# Mutations in a minibinder against HrcA

The starting design was an 80-residue helical minibinder, modeled against the strands of the heat-inducible transcription repressor HrcA from Mycobacteriales.

Target sequence: MGRTPTLWPNPMDRDSDQEVYRVSTTDDRRFEILRAIVTDYVESQEPIGSKALVERHQLGVSSATVRNDMAVLEAEGYITQPHTSSGRVPTDKGYRMFVDRISEIKPLSSAERRAILSVLDSGVDLDDVLRRSVKLLAQLTRQVAVIQYPVLSAARVRHLEVVSLSPSRLLLVVIVDNGRVEQRMVALNEDHDEEDITRLRDMFSAALHGKRLAEASAAVAELANSAPDDIRGAVLNIATVLVETLVERGDDRLVLGGTSNLARSAADFTPVVGGMDTVLEALEEQVVVLKILATTQDMGQVTVQIGEETQTENLRGTSVVSTGYGASGTVFGGVGVLGPTRMDYPGTIASVAAVAKYIGEVLAER

Starting design: SSEEIAEEFIEIVEKYSRRNDKKKIKRQVKKLLRKASEDQIILFFEALMGVRLSAEFYIIVLRLLKAFQKQKRRLRRRRR

Computed backbone of the complex, before any changes:
């Protein structure tokens, strides 16, 4: 076992297993205030004021002390005022400090553990177990869940066909050089004529031809960022279907679930007209998520990457919570979730760890 | 009926792909496409989604469907 380092920020202090009993200072009090702010903001999505904190939490200090500590937290960059005269919200730095100091992860209940095991034990083979696991993890966390398949493929896109069935219905056919054929129906939000369909076909064919499936997913997602306005909706519809197809069917490197959770959280990323770009950008970073999962695949150690820590421009508004899964002491792949930085980190960490553990148990019995 | 011709398409494609007979699948699919309407060709695209074929046979059939769809659309415009 490597001793730290992980993408998890440097473990605080080498005697951290005794931190609760040894540290009773202003830093502890300010951390408890930060914890209260994070907890309330994740639940409510509304900026937090000092009066609400005192009323909702037993902080053991006066309202004036809370106000002063919040001023310090703000000055140090852990919280910020989104608008003049509003309460405070955590920054990415604030979330990082909160995550680093989580001292206890509440175990799942016996009922929750039984439910996870029931779902995973009903899987017919490894592929089915992984697909059930990602679906379950997405349901538990309400985030996008990802699981890395244990076998990597170097398959490349050989050909893309875009067939107009009607002005608003397309058939996509992706042909891979390993002999696999993937086909998907796409419903467009608006009617498009044959000239538009030709533009779409040429655009996507040029982006995909000869690329490895992971590279193809990134190339497809990038088209959405540069799409002309008149076909942007159609580009997004096609890109969404292609990203799902290329990840789930062609390479088997990732299984995705709960992508609709990301769309429902669009307001947490960039609440501007065109918020679909944020959703698609998160989906396009499947290749980067694979790389993140590959570099943090230690069993029993959950890695949290917050915003900028993903080192990916398109994921600046997201956090990734991930860990390794495997059997008999061998890491087989990675599993995790991706969602907005306003995330229930303790619950998400617990869910990711539990699903990874039970995948390992199922694999050990097979 | 349109349902009957789609079933015939599936039967032809499955039969000759199992026999590994590229010439017959081309001939029989072309024969069906010549009598099919533009709307019926759309049904063939949809039916193809449910058929298991090797990539090679899939490409052959797909190219034929696409070529005849384009031809039928051009003929529809020229009738005016």
């Amino acid at each position: 076992m490597g001793r730290t380092p992980t993408l998890w920020p440097n473990p605080m202090d080498r005697d951290s297993d005794q931190e609760v009993y040894r540290v009773s200072t202003t830093d502890d009090r300010r951390f408890e205030i930060l914890r209260a702010i994070v907890t309330d903001y994740v639940e409510s999505q509304e900026p937090i004021g000092s009066k609400a904190l005192v009323e909702r939490h037993q902080l053991g200090v006066s309202s004036a002390t809370v106000r002063n500590d919040m001023a310090v937290l703000e000055a140090e960059g852990y919280i910020t005022q989104p608008h003049t005269s509003s309460g405070r919200v955590p920054t990415d730095k604030g979330y990082r400090m909160f995550v680093d100091r989580i001292s206890e992860i509440k175990p799942l209940s016996s009922a929750e553990r039984r439910a996870i095991l029931s779902v995973l034990d009903s899987g017919v083979d490894l592929d089915d177990v992984l697909r059930r696991s990602v679906k379950l993890l997405a349901q538990l966390t309400r985030q996008v869940a990802v699981i890395q398949y244990p076998v990597l493929s170097a398959a490349r896109v050989r050909h893309l066909e875009v067939v107009s069935l009607s002005p608003s219905r397309l058939l996509l056919v992706v042909i891979v050089d390993n002999g696999r054929v993937e086909q998907r129906m796409v419903a467009l939000n608006e009617d498009h004529d044959e000239e538009d369909i030709t533009r779409l076909r040429d655009m996507f064919s040029a982006a995909l031809h000869g690329k490895r499936l992971a590279e193809a997913s990134a190339a497809v997602a990038e088209l959405a960022n540069s799409a002309p306005d008149d076909i942007r909706g159609a580009v997004l519809n096609i890109a969404t279907v292609l990203v799902e197809t290329l990840v789930e069917r062609g390479d088997d490197r990732l299984v995705l679930g709960g992508t609709s959770n990301l769309a429902r959280s669009a307001a947490d990323f960039t609440p501007v007209v065109g918020g679909m770009d944020t959703v698609l950008e998160a989906l396009e970073e499947q290749v980067v998520v694979l790389k993140i999962l590959a570099t943090t695949q230690d069993m029993g150690q959950v890695t949290v990457q917050i915003g900028e820590e993903t080192q990916t421009e398109n994921l600046r508004g997201t956090s990734v919570v991930s860990t390794g899964y495997g059997a008999s002491g061998t890491v087989f792949g990675g599993v995790g979730v991706l969602g907005p930085t306003r995330m229930d980190y303790p619950g998400t960490i617990a869910s990711v760890a539990a699903v990874a553990k039970y995948i390992g148990e199922v694999l050990a019995e097979r | 009926s349109s349902e009957e011709i789609a079933e015939e398409f599936i039967e032809i494609v499955e039969k000759y792909s199992r026999r590994n007979d590229k010439k017959k699948i081309k001939r029989q699919v072309k024969k069906l496409l010549r009598k099919a309407s533009e709307d019926q060709i759309i049904l063939f695209f949809e039916a193809l989604m449910g058929v298991r074929l090797s990539a090679e046979f899939y490409i052959i059939v797909l190219r034929l469907l696409k070529a005849f769809q384009k031809q039928k659309r051009r003929l529809r415009r020229r009738r005016r």

Binder helices 3 and 4 covered a largely hydrophobic target surface that included Val163, Leu165, Leu171, Val173 and Ile175, with salt bridges to the target's Glu161, Arg169 and Glu194. All complexes were modeled and all binding outcomes predicted from them, not measured. Each variant was built on and compared with the reference, the best design up to that point.

## L48D

Replacing Leu48 in binder helix 3 with aspartate was predicted to impair binding. The leucine had only grazed target Gln183, and the variant could not be placed reliably. Aspartate may have disturbed the binder's own helix or packing.

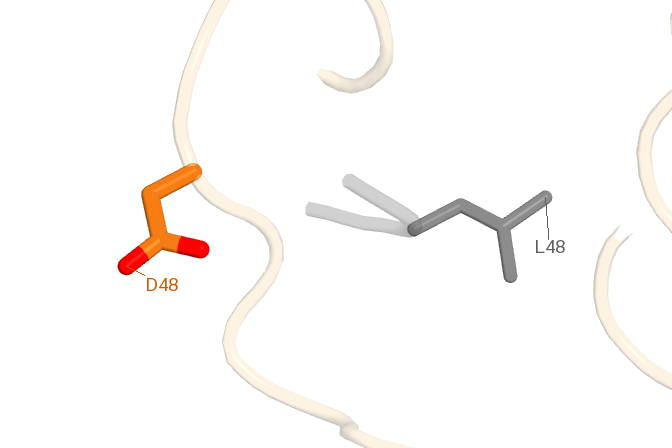
Close-up of L48D on the earlier pose, with the old side chain gray, the new one orange and no target residues (blue elsewhere) near enough to draw. The close-ups each come from a single predicted structure, whose polar contacts are dashed; a bond that most other predictions lack is treated as absent in the text.

## L48H

Histidine at the same position also scored below the reference, with no dependable pose. Two unlike polar replacements thus lost ground, suggesting a structural role for the hydrophobic leucine, which was kept.

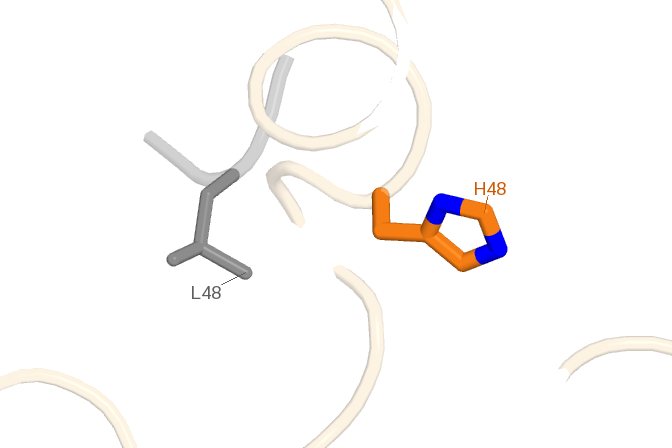
L48H overlaid on the earlier pose, with no target residue close enough to show.

## Q69L

The Q69L variant, altered in helix 4, was predicted to bind worse. Binder Gln69 had hydrogen-bonded to the backbone of target Ser164, which a leucine side chain cannot do. That loss was a plausible cause, although the variant's placement was uncertain. Glutamine stayed.

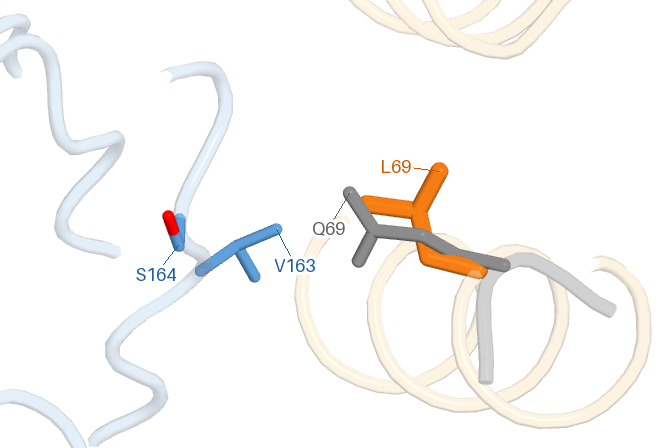
Q69L on the earlier pose, beside target Val163 and Ser164.

## L62I

Exchanging Leu62 in binder helix 4 for isoleucine left predicted binding about the same. Leucine had packed against target Glu161 and Val173, whereas isoleucine kept only the Glu161 contact. Similar size and hydrophobicity apparently sufficed, but the mutation was not adopted.

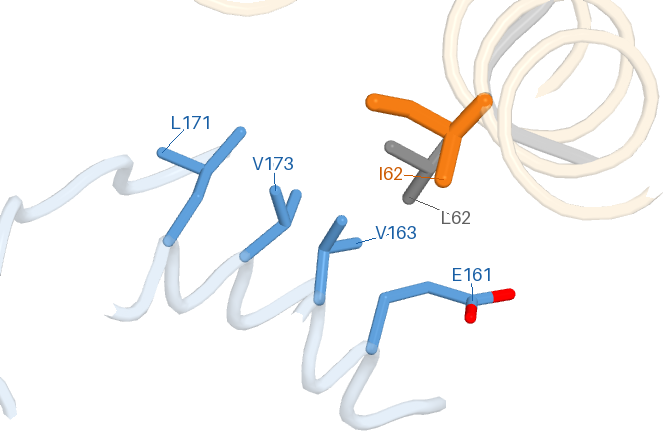
L62I among target Glu161, Val163, Leu171 and Val173.

## E7Q

The helix 1 mutation E7Q came out ahead in the prediction and entered the reference. Neither glutamate nor its neutral replacement touched the target consistently, so the contacts did not explain the gain.

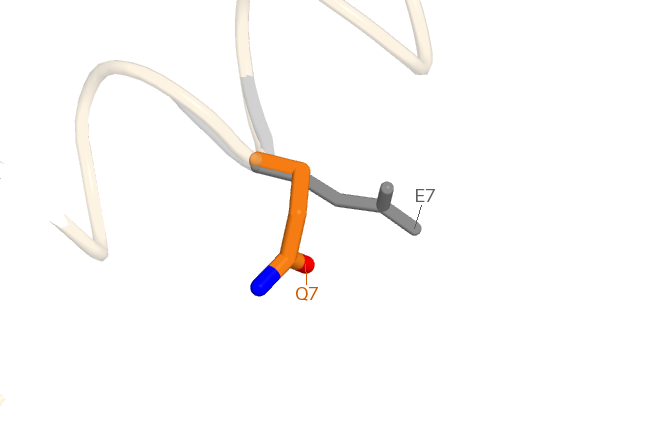
E7Q, with no target residue within drawing distance.

## L48V, Y58N and K66Q

Together, L48V, Y58N and K66Q scored far below the reference and were discarded. In binder helix 4, Tyr58 had rested on target Val173, Val181 and Gln183, hydrogen-bonding to the last, while Lys66 had formed a salt bridge with target Glu161. Asparagine removed the aromatic ring, glutamine the charge, and valine shortened the side chain at position 48. No reliable pose emerged, and the loss could not be assigned to any one mutation.

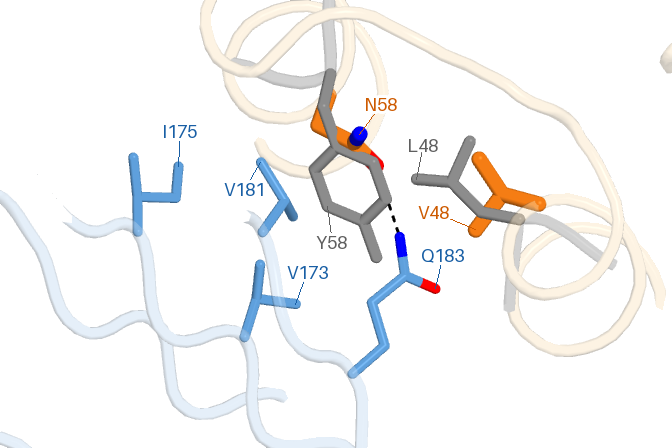
Y58N and L48V with target Val173, Ile175, Val181 and Gln183.

## N20Y

Tyrosine in place of the binder's loop residue Asn20 was predicted to impair binding severely and was rejected. The asparagine had no persistent target contact and the variant lacked a trustworthy pose, so contacts offered no explanation. Asparagine can adopt turn conformations that suit tyrosine poorly, which may have mattered here.

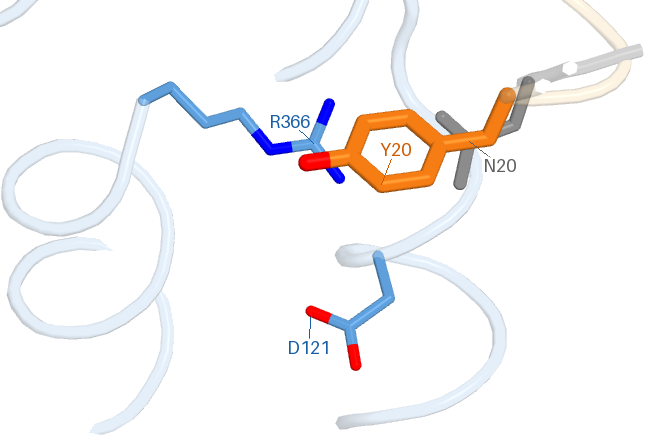
N20Y with target Asp121 and Arg366.

## R77I

Near the end of helix 4, R77I came out behind in the prediction. Binder Arg77 had formed a salt bridge with target Glu194, whereas isoleucine made no lasting contact. The long, positive side chain was probably needed to reach the glutamate, and it was retained.

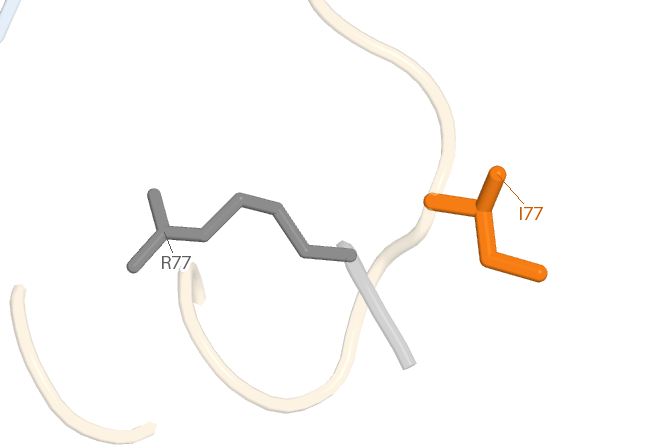
R77I, with no target residue near enough to appear.

## L62H

With histidine at position 62, the design was predicted to bind far worse. The reference's Leu62 packed against target Glu161, but histidine only brushed Glu161, Val163, Leu171 and Val173. Since isoleucine had been tolerated, a polar ring seemed poorly suited to this mostly nonpolar patch. Leucine remained.

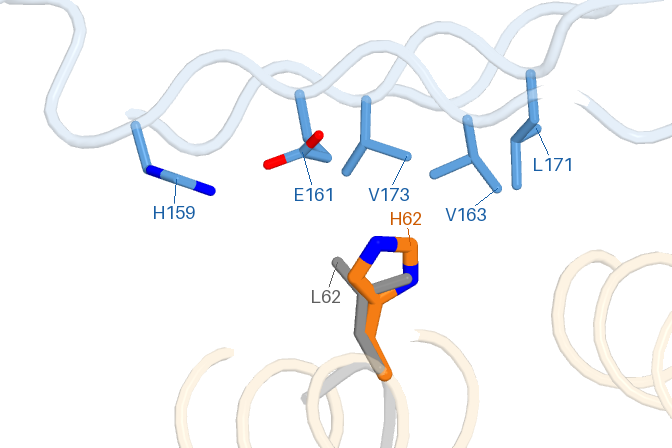
L62H amid target His159, Glu161, Val163, Leu171 and Val173.

## I59M

In helix 4, I59M was predicted to improve binding and was carried forward. Methionine preserved the isoleucine's packing against target Ile175 and also reached His159. Its longer, flexible chain probably helped by covering more of the strand surface.

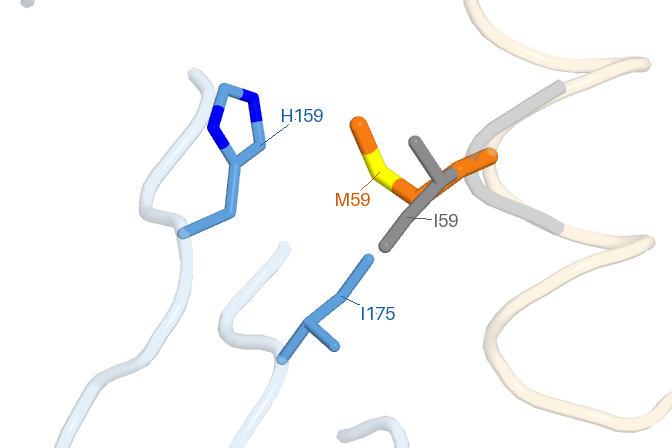
I59M next to target His159 and Ile175.

## R18K, R52A and K66Y

The variant combining R18K, R52A and K66Y fell far behind in the prediction and was dropped. Arg18 in binder helix 1 had lain against target Val124, and Arg52 in a binder loop had contacted target Asp125 and paired with Asp127. Binder Lys66 had touched target Val163 and paired with Glu161. Removing two salt bridges could account for the result, but the new pose was uncertain and no mutation was tested alone.

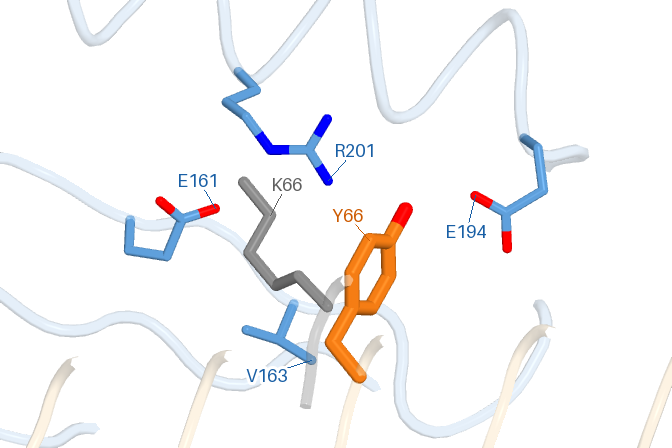
K66Y with target Glu161, Val163, Glu194 and Arg201.

## S54D

The loop mutation S54D scored below the reference and was not kept. Binder Ser54 had shared a backbone-to-backbone hydrogen bond with target Val124. Aspartate instead lay against target Asp125 and Arg366, while binder Met49 gained a contact with target Arg184. A negative charge beside Asp125 may have shifted the loop, costing more than the new contacts supplied.

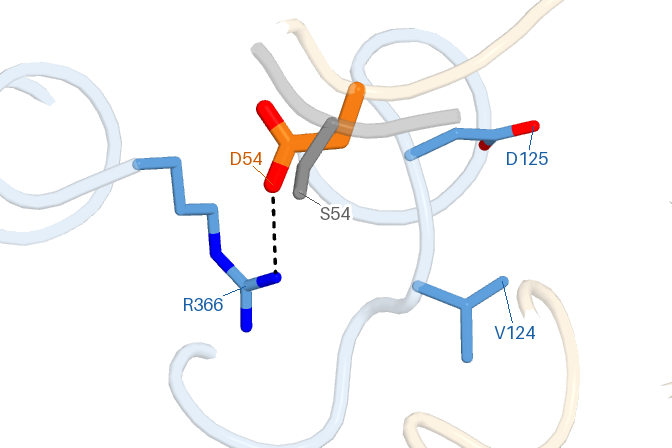
S54D near target Val124, Asp125 and Arg366.

## I25L, I42V and K66M

The combination of I25L, I42V and K66M scored above the reference and replaced it. Binder position 25, in helix 2, had no regular target contact before or after, and Val42 in helix 3 maintained the packing against target Leu165. Binder Met66 still contacted target Glu161 and Val163, giving up the salt bridge but also removing a positive charge near target Arg201. Relief of that repulsion may have helped, although the three contributions could not be separated.

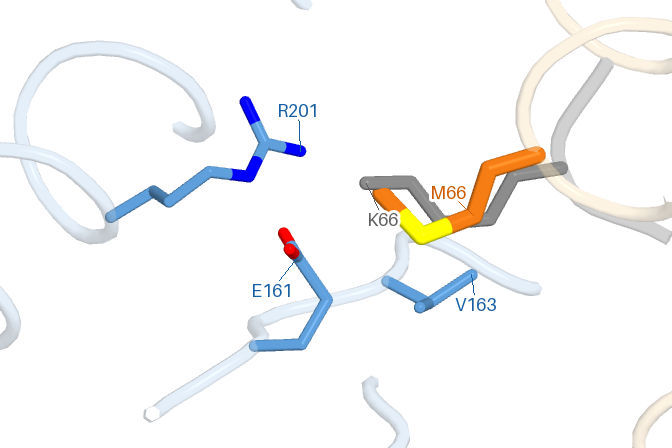
K66M beside target Glu161, Val163 and Arg201.

## The final design

The best design carried E7Q, I25L, I42V, I59M and K66M. It was predicted to bind far better than the starting design, with a confidently modeled interface.

Final sequence: SSEEIAQEFIEIVEKYSRRNDKKKLKRQVKKLLRKASEDQIVLFFEALMGVRLSAEFYMIVLRLLMAFQKQKRRLRRRRR

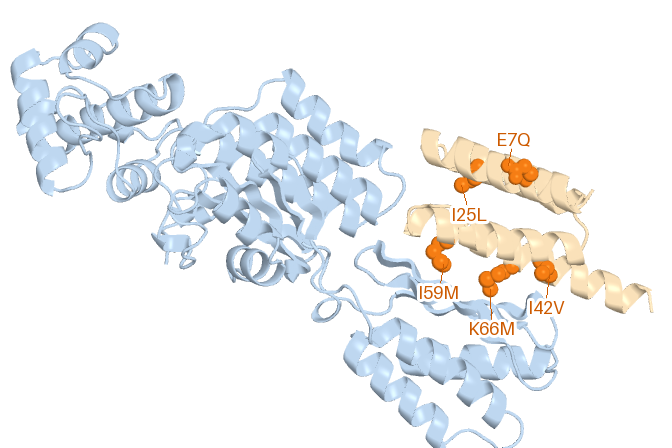
The final complex, with the target pale blue, the binder pale orange and side chains that differ from the start as orange spheres.

## What the predictions favored against HrcA

The predictions favored hydrophobic coverage of the target's strands. In helix 3, binder Val42, Phe45 and Met49 covered the area around target Leu165 and Leu171. Helix 4 supplied the aromatic Tyr58, a long nonpolar chain at 59 and an aliphatic one at 62. Neutral methionine was accommodated at 66, near target residues of both charges.

The favored designs also kept polar contacts: binder Glu46 with target Arg169, Arg52 with the acidic Asp125 region, Ser54 and Gln69 with the backbones of target Val124 and Ser164 respectively, and helix 4 arginines with target Glu194. Changes to avoid, on these predictions, were polar residues at 48 or 62, aspartate at 54, tyrosine at 20, aliphatic replacements at 69 or 77, and the combinations that removed Tyr58 or Arg52.